Client: What chemical problem does this site pose?

Consultant: The target, a MADS-box domain-containing protein from a flowering plant, offers a greasy helix face beside an exposed strand edge, with arginines around the rim. A binder has to cover nonpolar side chains, satisfy backbone hydrogen bonds and accommodate those charges. All structures and interface effects here are computed predictions, not measurements.

Client: The target sequence is: MGRGKVELKRIENKINRQVTFAKRRNGLLKKAYELSVLCDAEVALIIFSARGKLYEFCSGPSITKTLERYDRCSYGAQEGKLAGNDTEVRRTIIREVIYHYR

The starting binder, an 84-residue miniprotein, is: NLVEELEAFFDFLIYFIENFDDDDDDDDDDDDKKKFQIIVIIQGDFSDEARKVIEKYKKMIKKAIKKAKKYKFYIPLIIWINNQ

Folding the sequences together gives this model.
């Protein structure tokens, strides 16, 4: 069993990974939709890959408005110092997503 | 039903993180992990039971991210309880 069978198996494995990832991604987006409908909750889900691919679900009018509303409420509601690294990283990610939709 | 739907969502998210495999295979790049950003914002008026489930899963998600060896995940899980 020569190189042809090994290379074919590698191609099949890559195709299976591509199908599995898309299926898992779509499943997660579907679960976010189900949560928003069944629980009367506003849900936003964003998957942003290193290759610049963006996948999203937003139950509200737009994901940018949801992110902007969250940013306003978090800023006004914070009393203690939450300006740690996690806070800055979170704001950077939100800004990058908003910029993507500009 | 709310608790069940929250658990189902979070279980799937954890499964997604733990079994994450990018379909674009740059497997020769092993000095820096590939970065992924998953932003989850959930806003609602949740019962005390639902709030406890959310806090439990926030911890479980942080553990799953630390255990994910292939990829560097930035998952700002943002859960905002309305009016509180």
């Amino acid at each position: 069993m020569g190189r042809g069978k090994v290379e074919l198996k590698r191609i099949e494995n890559k195709i299976n990974r591509q199908v599995t990832f898309a299926k898992r991604r779509n499943g997660l987006l579907k679960k976010a939709y189900e949560l928003s409908v069944l629980c009367d909750a506003e849900v936003a889900l964003i998957i942003f890959s290193a290759r610049g691919k963006l996948y999203e679900f937003c139950s509200g009018p737009s994901i940018t408005k949801t992110l902007e509303r969250y940013d306003r409420c978090s800023y006004g509601a914070q009393e203690g110092k939450l300006a740690g690294n996690d806070t800055e990283v979170r704001r950077t990610i939100i800004r990058e997503v908003i910029y993507h939709y500009r | 039903n709310l608790v069940e739907e929250l658990e189902a969502f979070f279980d799937f998210l954890i499964y997604f993180i733990e079994n994450f495999d990018d379909d674009d295979d740059d497997d020769d790049d092993d000095d820096d992990k590939k970065k992924f950003q998953i932003i989850v914002i959930i806003q609602g008026d949740f019962s005390d039971e639902a709030r406890k489930v959310i806090e439990k899963y926030k911890k479980m998600i942080k553990k799953a991210i630390k255990k994910a060896k292939k990829y560097k995940f930035y998952i700002p899980l943002i859960i905002w309880i309305n009016n509180q």

How do they fit together?

Consultant: The binder's first helix lies across target L28, K31 and L35. Its first strand pairs with the target strand from E42 to A50, and its later strands reach target Y70, C73 and I93.

Client: The first design is D23H+F36L+I41S. Binder loop residue D23 grazes target R17, while in the first strand F36 rests on target S49 and I41 on target A44 and T66. What happens?

Consultant: The modelled interaction stays about level, so the starting design remains. H23 gains a backbone hydrogen bond to target R17, and L36 meets target F21. S41 keeps its backbone bond to target A44 but loses the packing, so gains and losses may cancel.

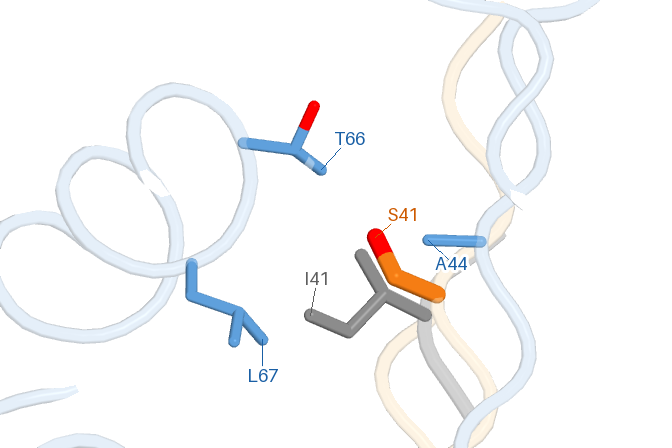
I41S beside target A44, T66 and L67, with the old side chain gray, the new one orange and target residues blue. These views use one predicted model apiece and draw its polar contacts as dashes; the discussion ignores those that don't recur across predictions.

Client: What about F36I+Q43R+I81N? Besides F36, that replaces Q43, which hydrogen-bonds to target E42 and R69, and I81, which has no steady contact.

Consultant: The modelled interaction gets stronger, making this the best design so far. I36 covers target S49 and A50, and branched residues generally suit strands. R43 keeps the backbone bond to target E42 but sits near the like charge of target R69, and N81 makes no lasting contact. No single mutation can be credited.

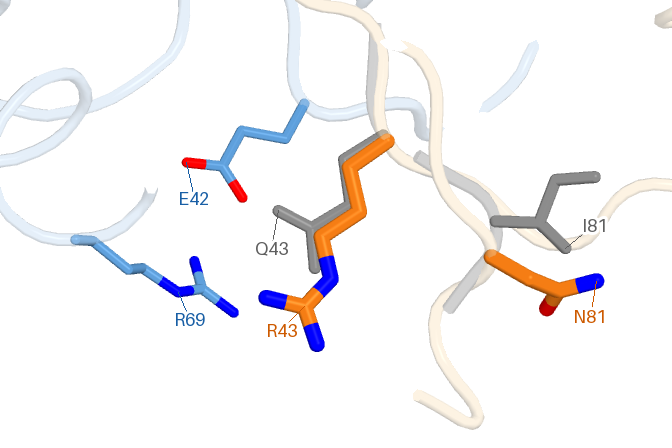
Q43R and I81N, with target E42 and R69.

Client: On that background, F12E+D23A+K35E? Helix residue F12 lies against target G27, L28 and K31, D23 now touches target Q18, and strand residue K35 brushes target S49 and A50.

Consultant: The modelled interaction hardly moves, and none is kept. E12 reaches the same neighbors as the ring did, A23 touches target R17 and Q18, and E35 stays peripheral.

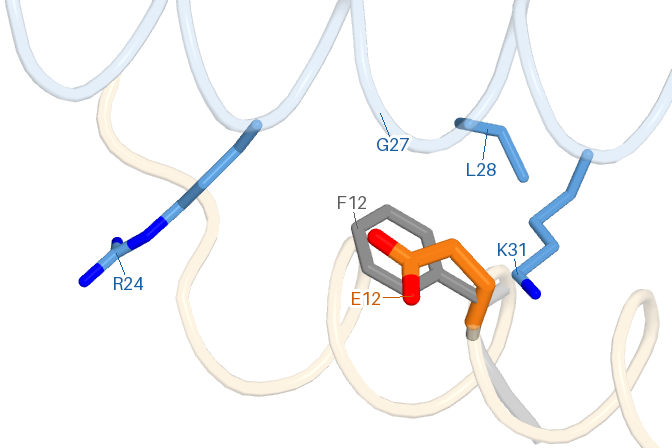
F12E among target R24, G27, L28 and K31.

Client: And Q37R+V40F, in the first strand? Q37 pairs with and packs against target F48, while V40 only skims target A44 and L45.

Consultant: This gives a stronger modelled interaction, and both are carried forward. R37 retains the F48 contacts, lies along target I93 and forms a salt bridge with target E96. F40 reaches target L35 and L45. Charge pairing and fuller nonpolar packing could each contribute.

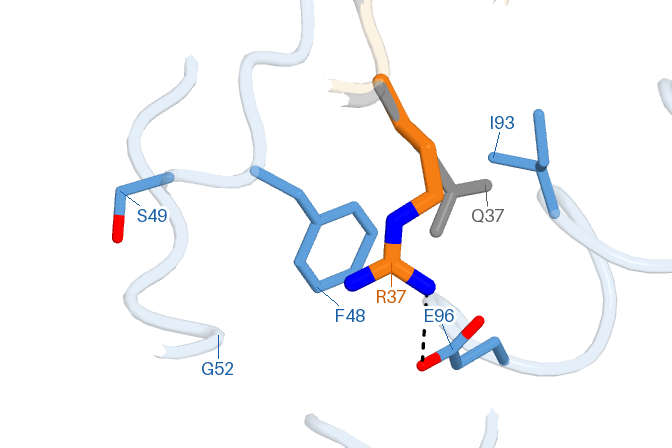
Q37R near target F48, S49, I93 and E96.

Client: Y15R replaces a helix tyrosine resting on target R24. How does it fare?

Consultant: There is no real change in the modelled interaction, so Y15 stays. R15 finds no steady partner, but binder N19 now packs on target R24, perhaps compensating.

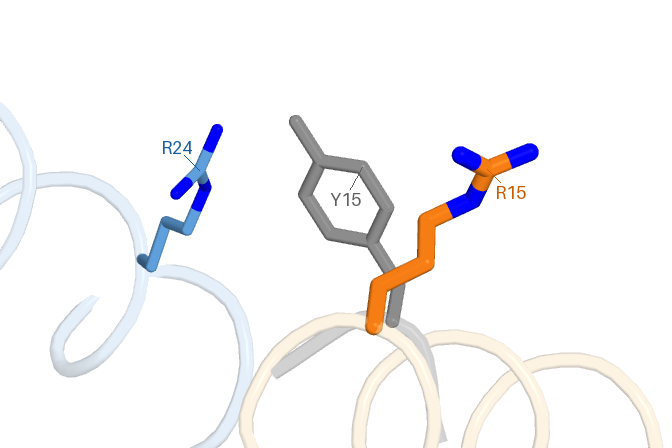
Y15R beside target R24.

Client: What does D23T do, given the aspartate's contact with target Q18?

Consultant: It leaves the modelled interaction much as it is and is not retained. T23 has no stable contact, suggesting that touching Q18 contributes little.

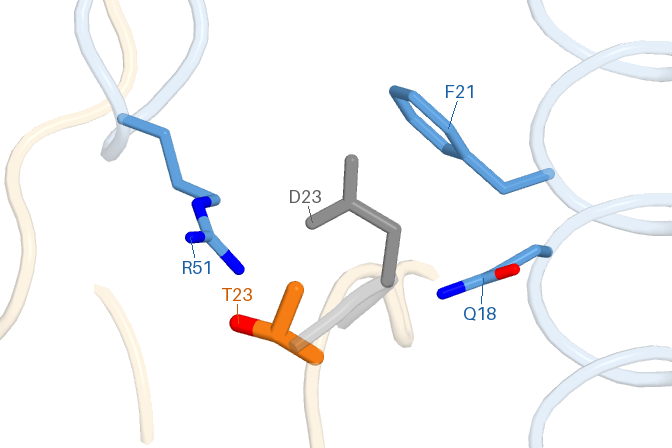
D23T with target Q18, F21 and R51.

Client: How about F9L+I36V? Helix residue F9 nestles among target L28, K31, A32, L35 and L45, and I36 covers target S49 and A50.

Consultant: The modelled interaction gets weaker, and the pair is dropped. Of those partners, L9 keeps only K31 and V36 only A50. Binder F40 also loses target L35. Thinner packing may be responsible, though neither mutation is isolated.

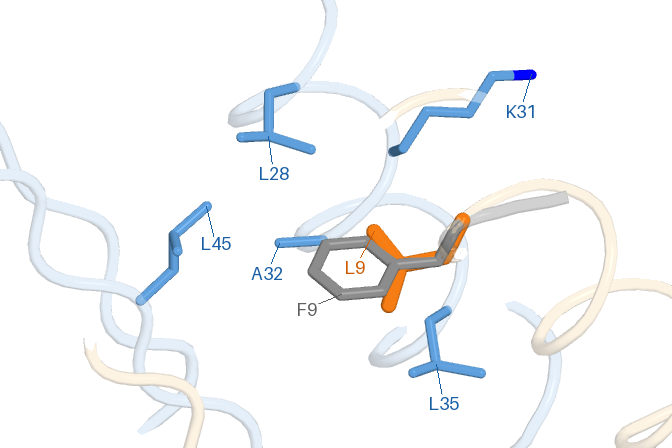
F9L amid target L28, K31, A32, L35 and L45.

Client: Then L6N+L13A+D23S? The helix leucines L6 and L13 sit on target L35 and L28 respectively, and D23 on target Q18.

Consultant: Here the modelled interaction becomes far weaker, so all are discarded. The binder shifts position, N6 and A13 scarcely reach their partners, and S23 has no steady contact. Replacing two leucines with a polar residue and a small one probably loosens the helix's hold on this greasy face.

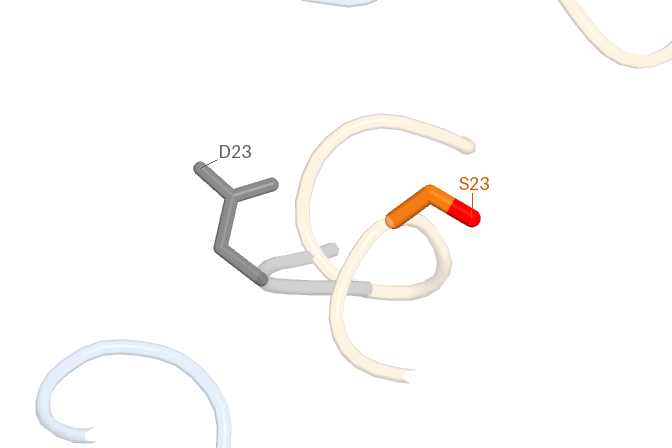
D23S, with the earlier binder superimposed on this design's pose and no target residue near enough to draw.

Client: What of I36V+I41Y+Q84E? I36 touches target S49 and A50, I41 lies on target A44 and Y70, and terminal Q84 hydrogen-bonds to target Q78.

Consultant: The modelled interaction holds steady, and the best design so far stands. Y41 spreads over target V43, A44, T66 and Y70 and hydrogen-bonds to target E42. V36 keeps only A50, and E84 loses its partner, possibly offsetting the tyrosine's reach.

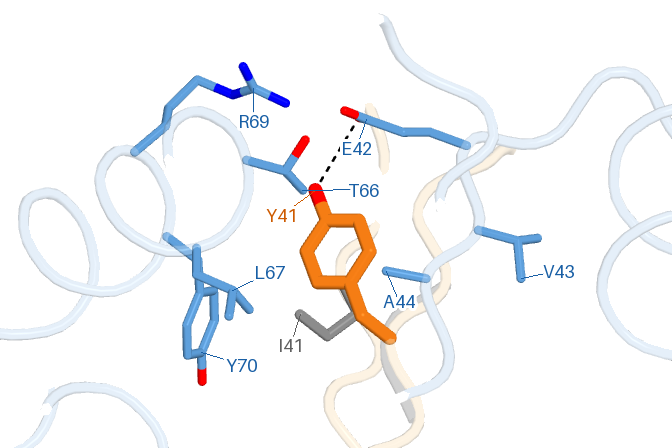
I41Y with target E42, V43, A44, T66 and Y70.

Client: And F9V+D24S? F9 fills the pocket around target A32, and loop residue D24 forms a salt bridge with target R51.

Consultant: The modelled interaction is about the same, and neither is adopted. V9 touches only target K31, while binder D23 takes over the bridge to R51. The contacts don't explain why losing the ring is tolerated here, which cautions against blaming F9L alone earlier.

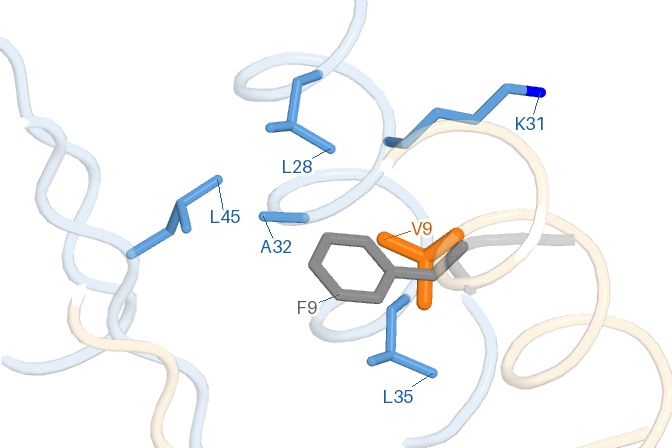
F9V amid target L28, K31, A32, L35 and L45.

Client: What if F12A removes the ring lying on target G27, L28 and K31?

Consultant: Little happens to the modelled interaction, and F12 remains. A12 only just reaches L28 and K31. With glutamate also tolerated, this position appears to contribute little despite its contacts.

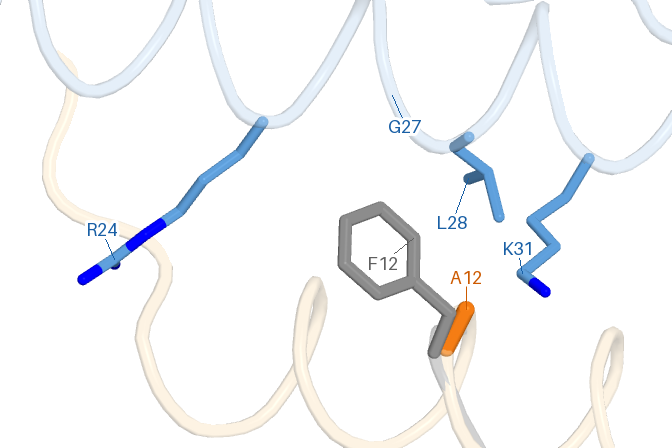
F12A among target R24, G27, L28 and K31.

Client: How does L13Y+K34R go? L13 packs against target L28, and strand residue K34 against target A50.

Consultant: A weaker modelled interaction results, and both are left behind. Y13 still meets L28, R34 mostly leaves A50, and binder I41 loses its packing on target A44. Position 13 may prefer leucine's size, although neither replacement there comes alone.

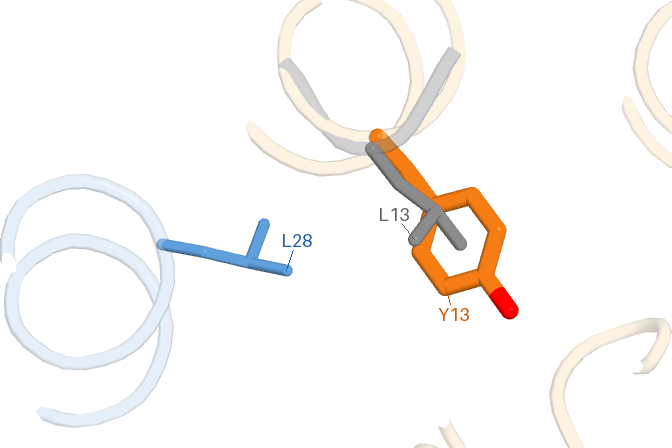
L13Y against target L28.

Client: And K35M, where the binder's lysine grazes target F48, S49 and A50?

Consultant: The modelled interaction is essentially unchanged, so lysine stays. Methionine is just as marginal, and presumably has little to bury there.

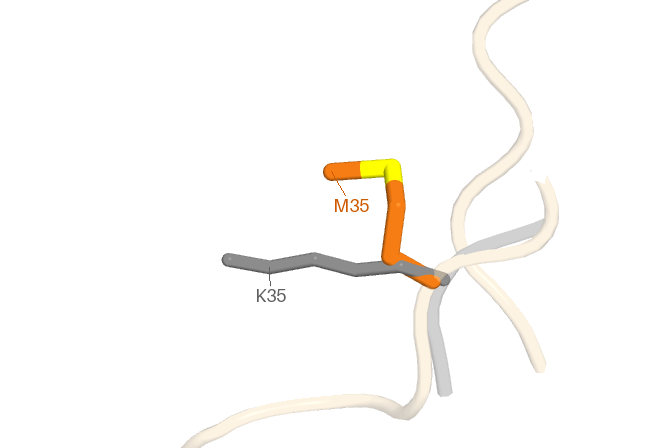
K35M, with no target residue near enough to draw.

Client: E5R reverses a helix charge next to target L38 and C39. With what effect?

Consultant: None to speak of on the modelled interaction, and E5 is kept. R5 touches the same pair plus target L35. These contacts probably use the side chain's carbon stem, whichever charge it carries.

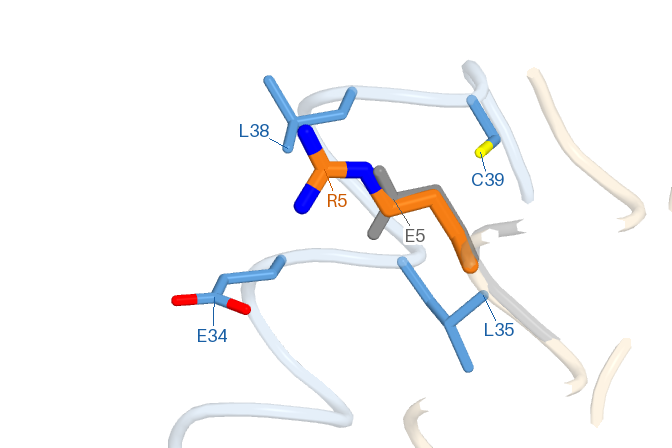
E5R near target E34, L35, L38 and C39.

Client: What about D23E, lengthening the loop residue that touches target Q18?

Consultant: The modelled interaction comes out comparable, and it is not taken up. E23 keeps Q18 and adds a salt bridge with target R51, but exposed ion pairs often gain little because they compete with water.

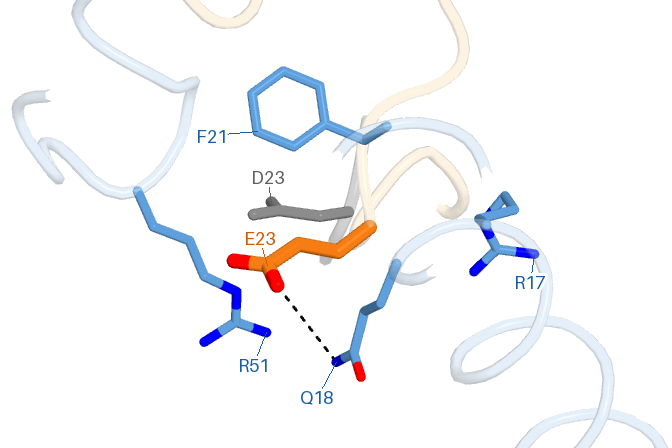
D23E with target R17, Q18, F21 and R51.

Client: And D23A by itself, replacing that same Q18 contact?

Consultant: The modelled interaction strengthens, giving a new best design so far. A23 packs against target K14 and R17. Binder Y15 gains a hydrogen bond to target R24, and binder F16 reaches target I47. A small methyl may let the loop settle as threonine and glutamate do not. Its earlier neutral showing, with F12E+K35E, suggests the benefit depends on context.

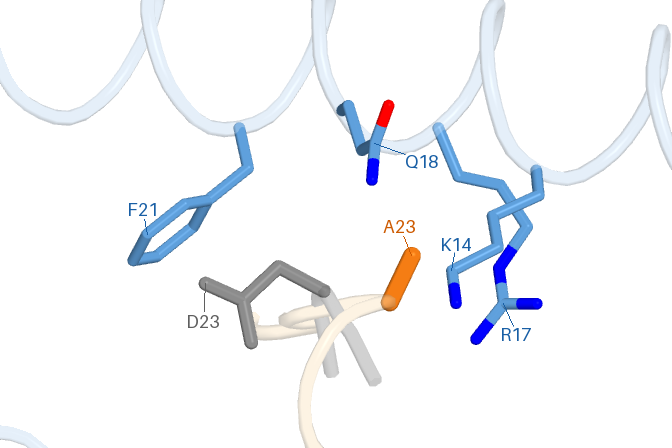
D23A beside target K14, R17, Q18 and F21.

Client: From there, L77K+W80K+N81L, in the binder's third strand? L77 brushes target L82 and A83, W80 lies on target Y70, C73 and Q78, and N81 skims target E79.

Consultant: The modelled interaction weakens, so these are set aside. K77 only grazes target R90, and K80 and L81 have no steady partners. Losing tryptophan's broad surface is the likeliest cause, though it is not isolated.

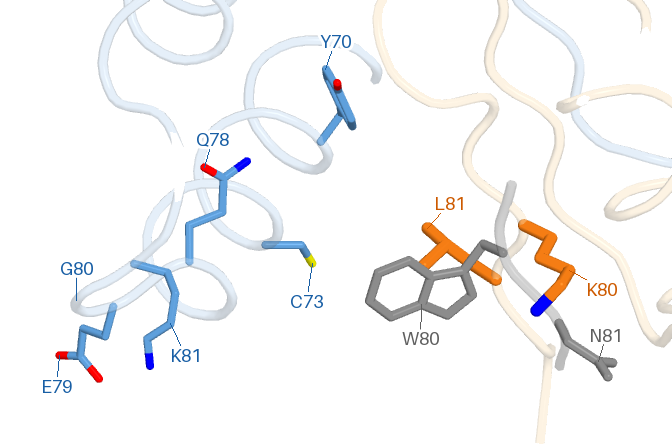
W80K and N81L, with target Y70, C73, Q78 and E79.

Client: Which design is best overall?

Consultant: The one carrying D23A+F36I+Q37R+V40F+Q43R+I81N. Its modelled interaction is far stronger than the starting design's, and its interface is confidently predicted.

Its sequence is: NLVEELEAFFDFLIYFIENFDDADDDDDDDDDKKKIRIIFIIRGDFSDEARKVIEKYKKMIKKAIKKAKKYKFYIPLIIWNNNQ

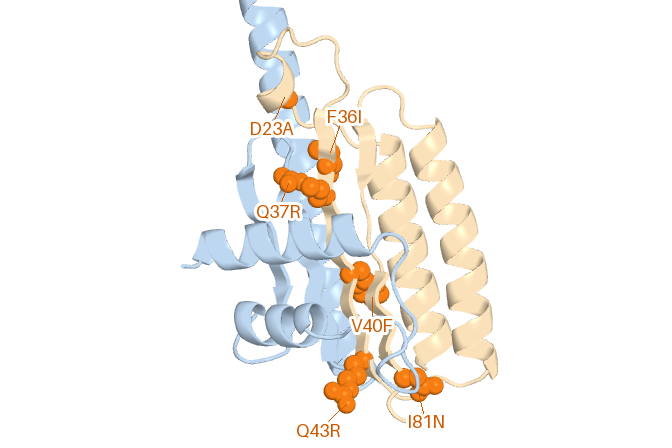
The final complex, with the target pale blue, the binder pale orange and side chains differing from the start as orange spheres.

Client: So what does this target want from a binder?

Consultant: The predictions favor a strand paired with target E42, A44, I46 and F48, flanked by nonpolar packing. Along that binder strand, they favor isoleucine at 36, arginine at 37 reaching target E96, and phenylalanine at 40 against target L35 and L45, although each arrives with other mutations. On the binder helix, they favor leucines at 6 and 13 over target L35 and L28. F9 and F16 pack widely, though the evidence on F9 is mixed. Alanine suits loop position 23, and W80 seems worth keeping against target Y70 and C73.

Binder positions 5, 12, 15 and 35 tolerate the changes tried, and an extra salt bridge to target R51 brings no predicted gain. The predictions argue against shrinking the helix leucines or making them polar, enlarging position 13, and replacing the third strand's hydrophobic residues with lysines.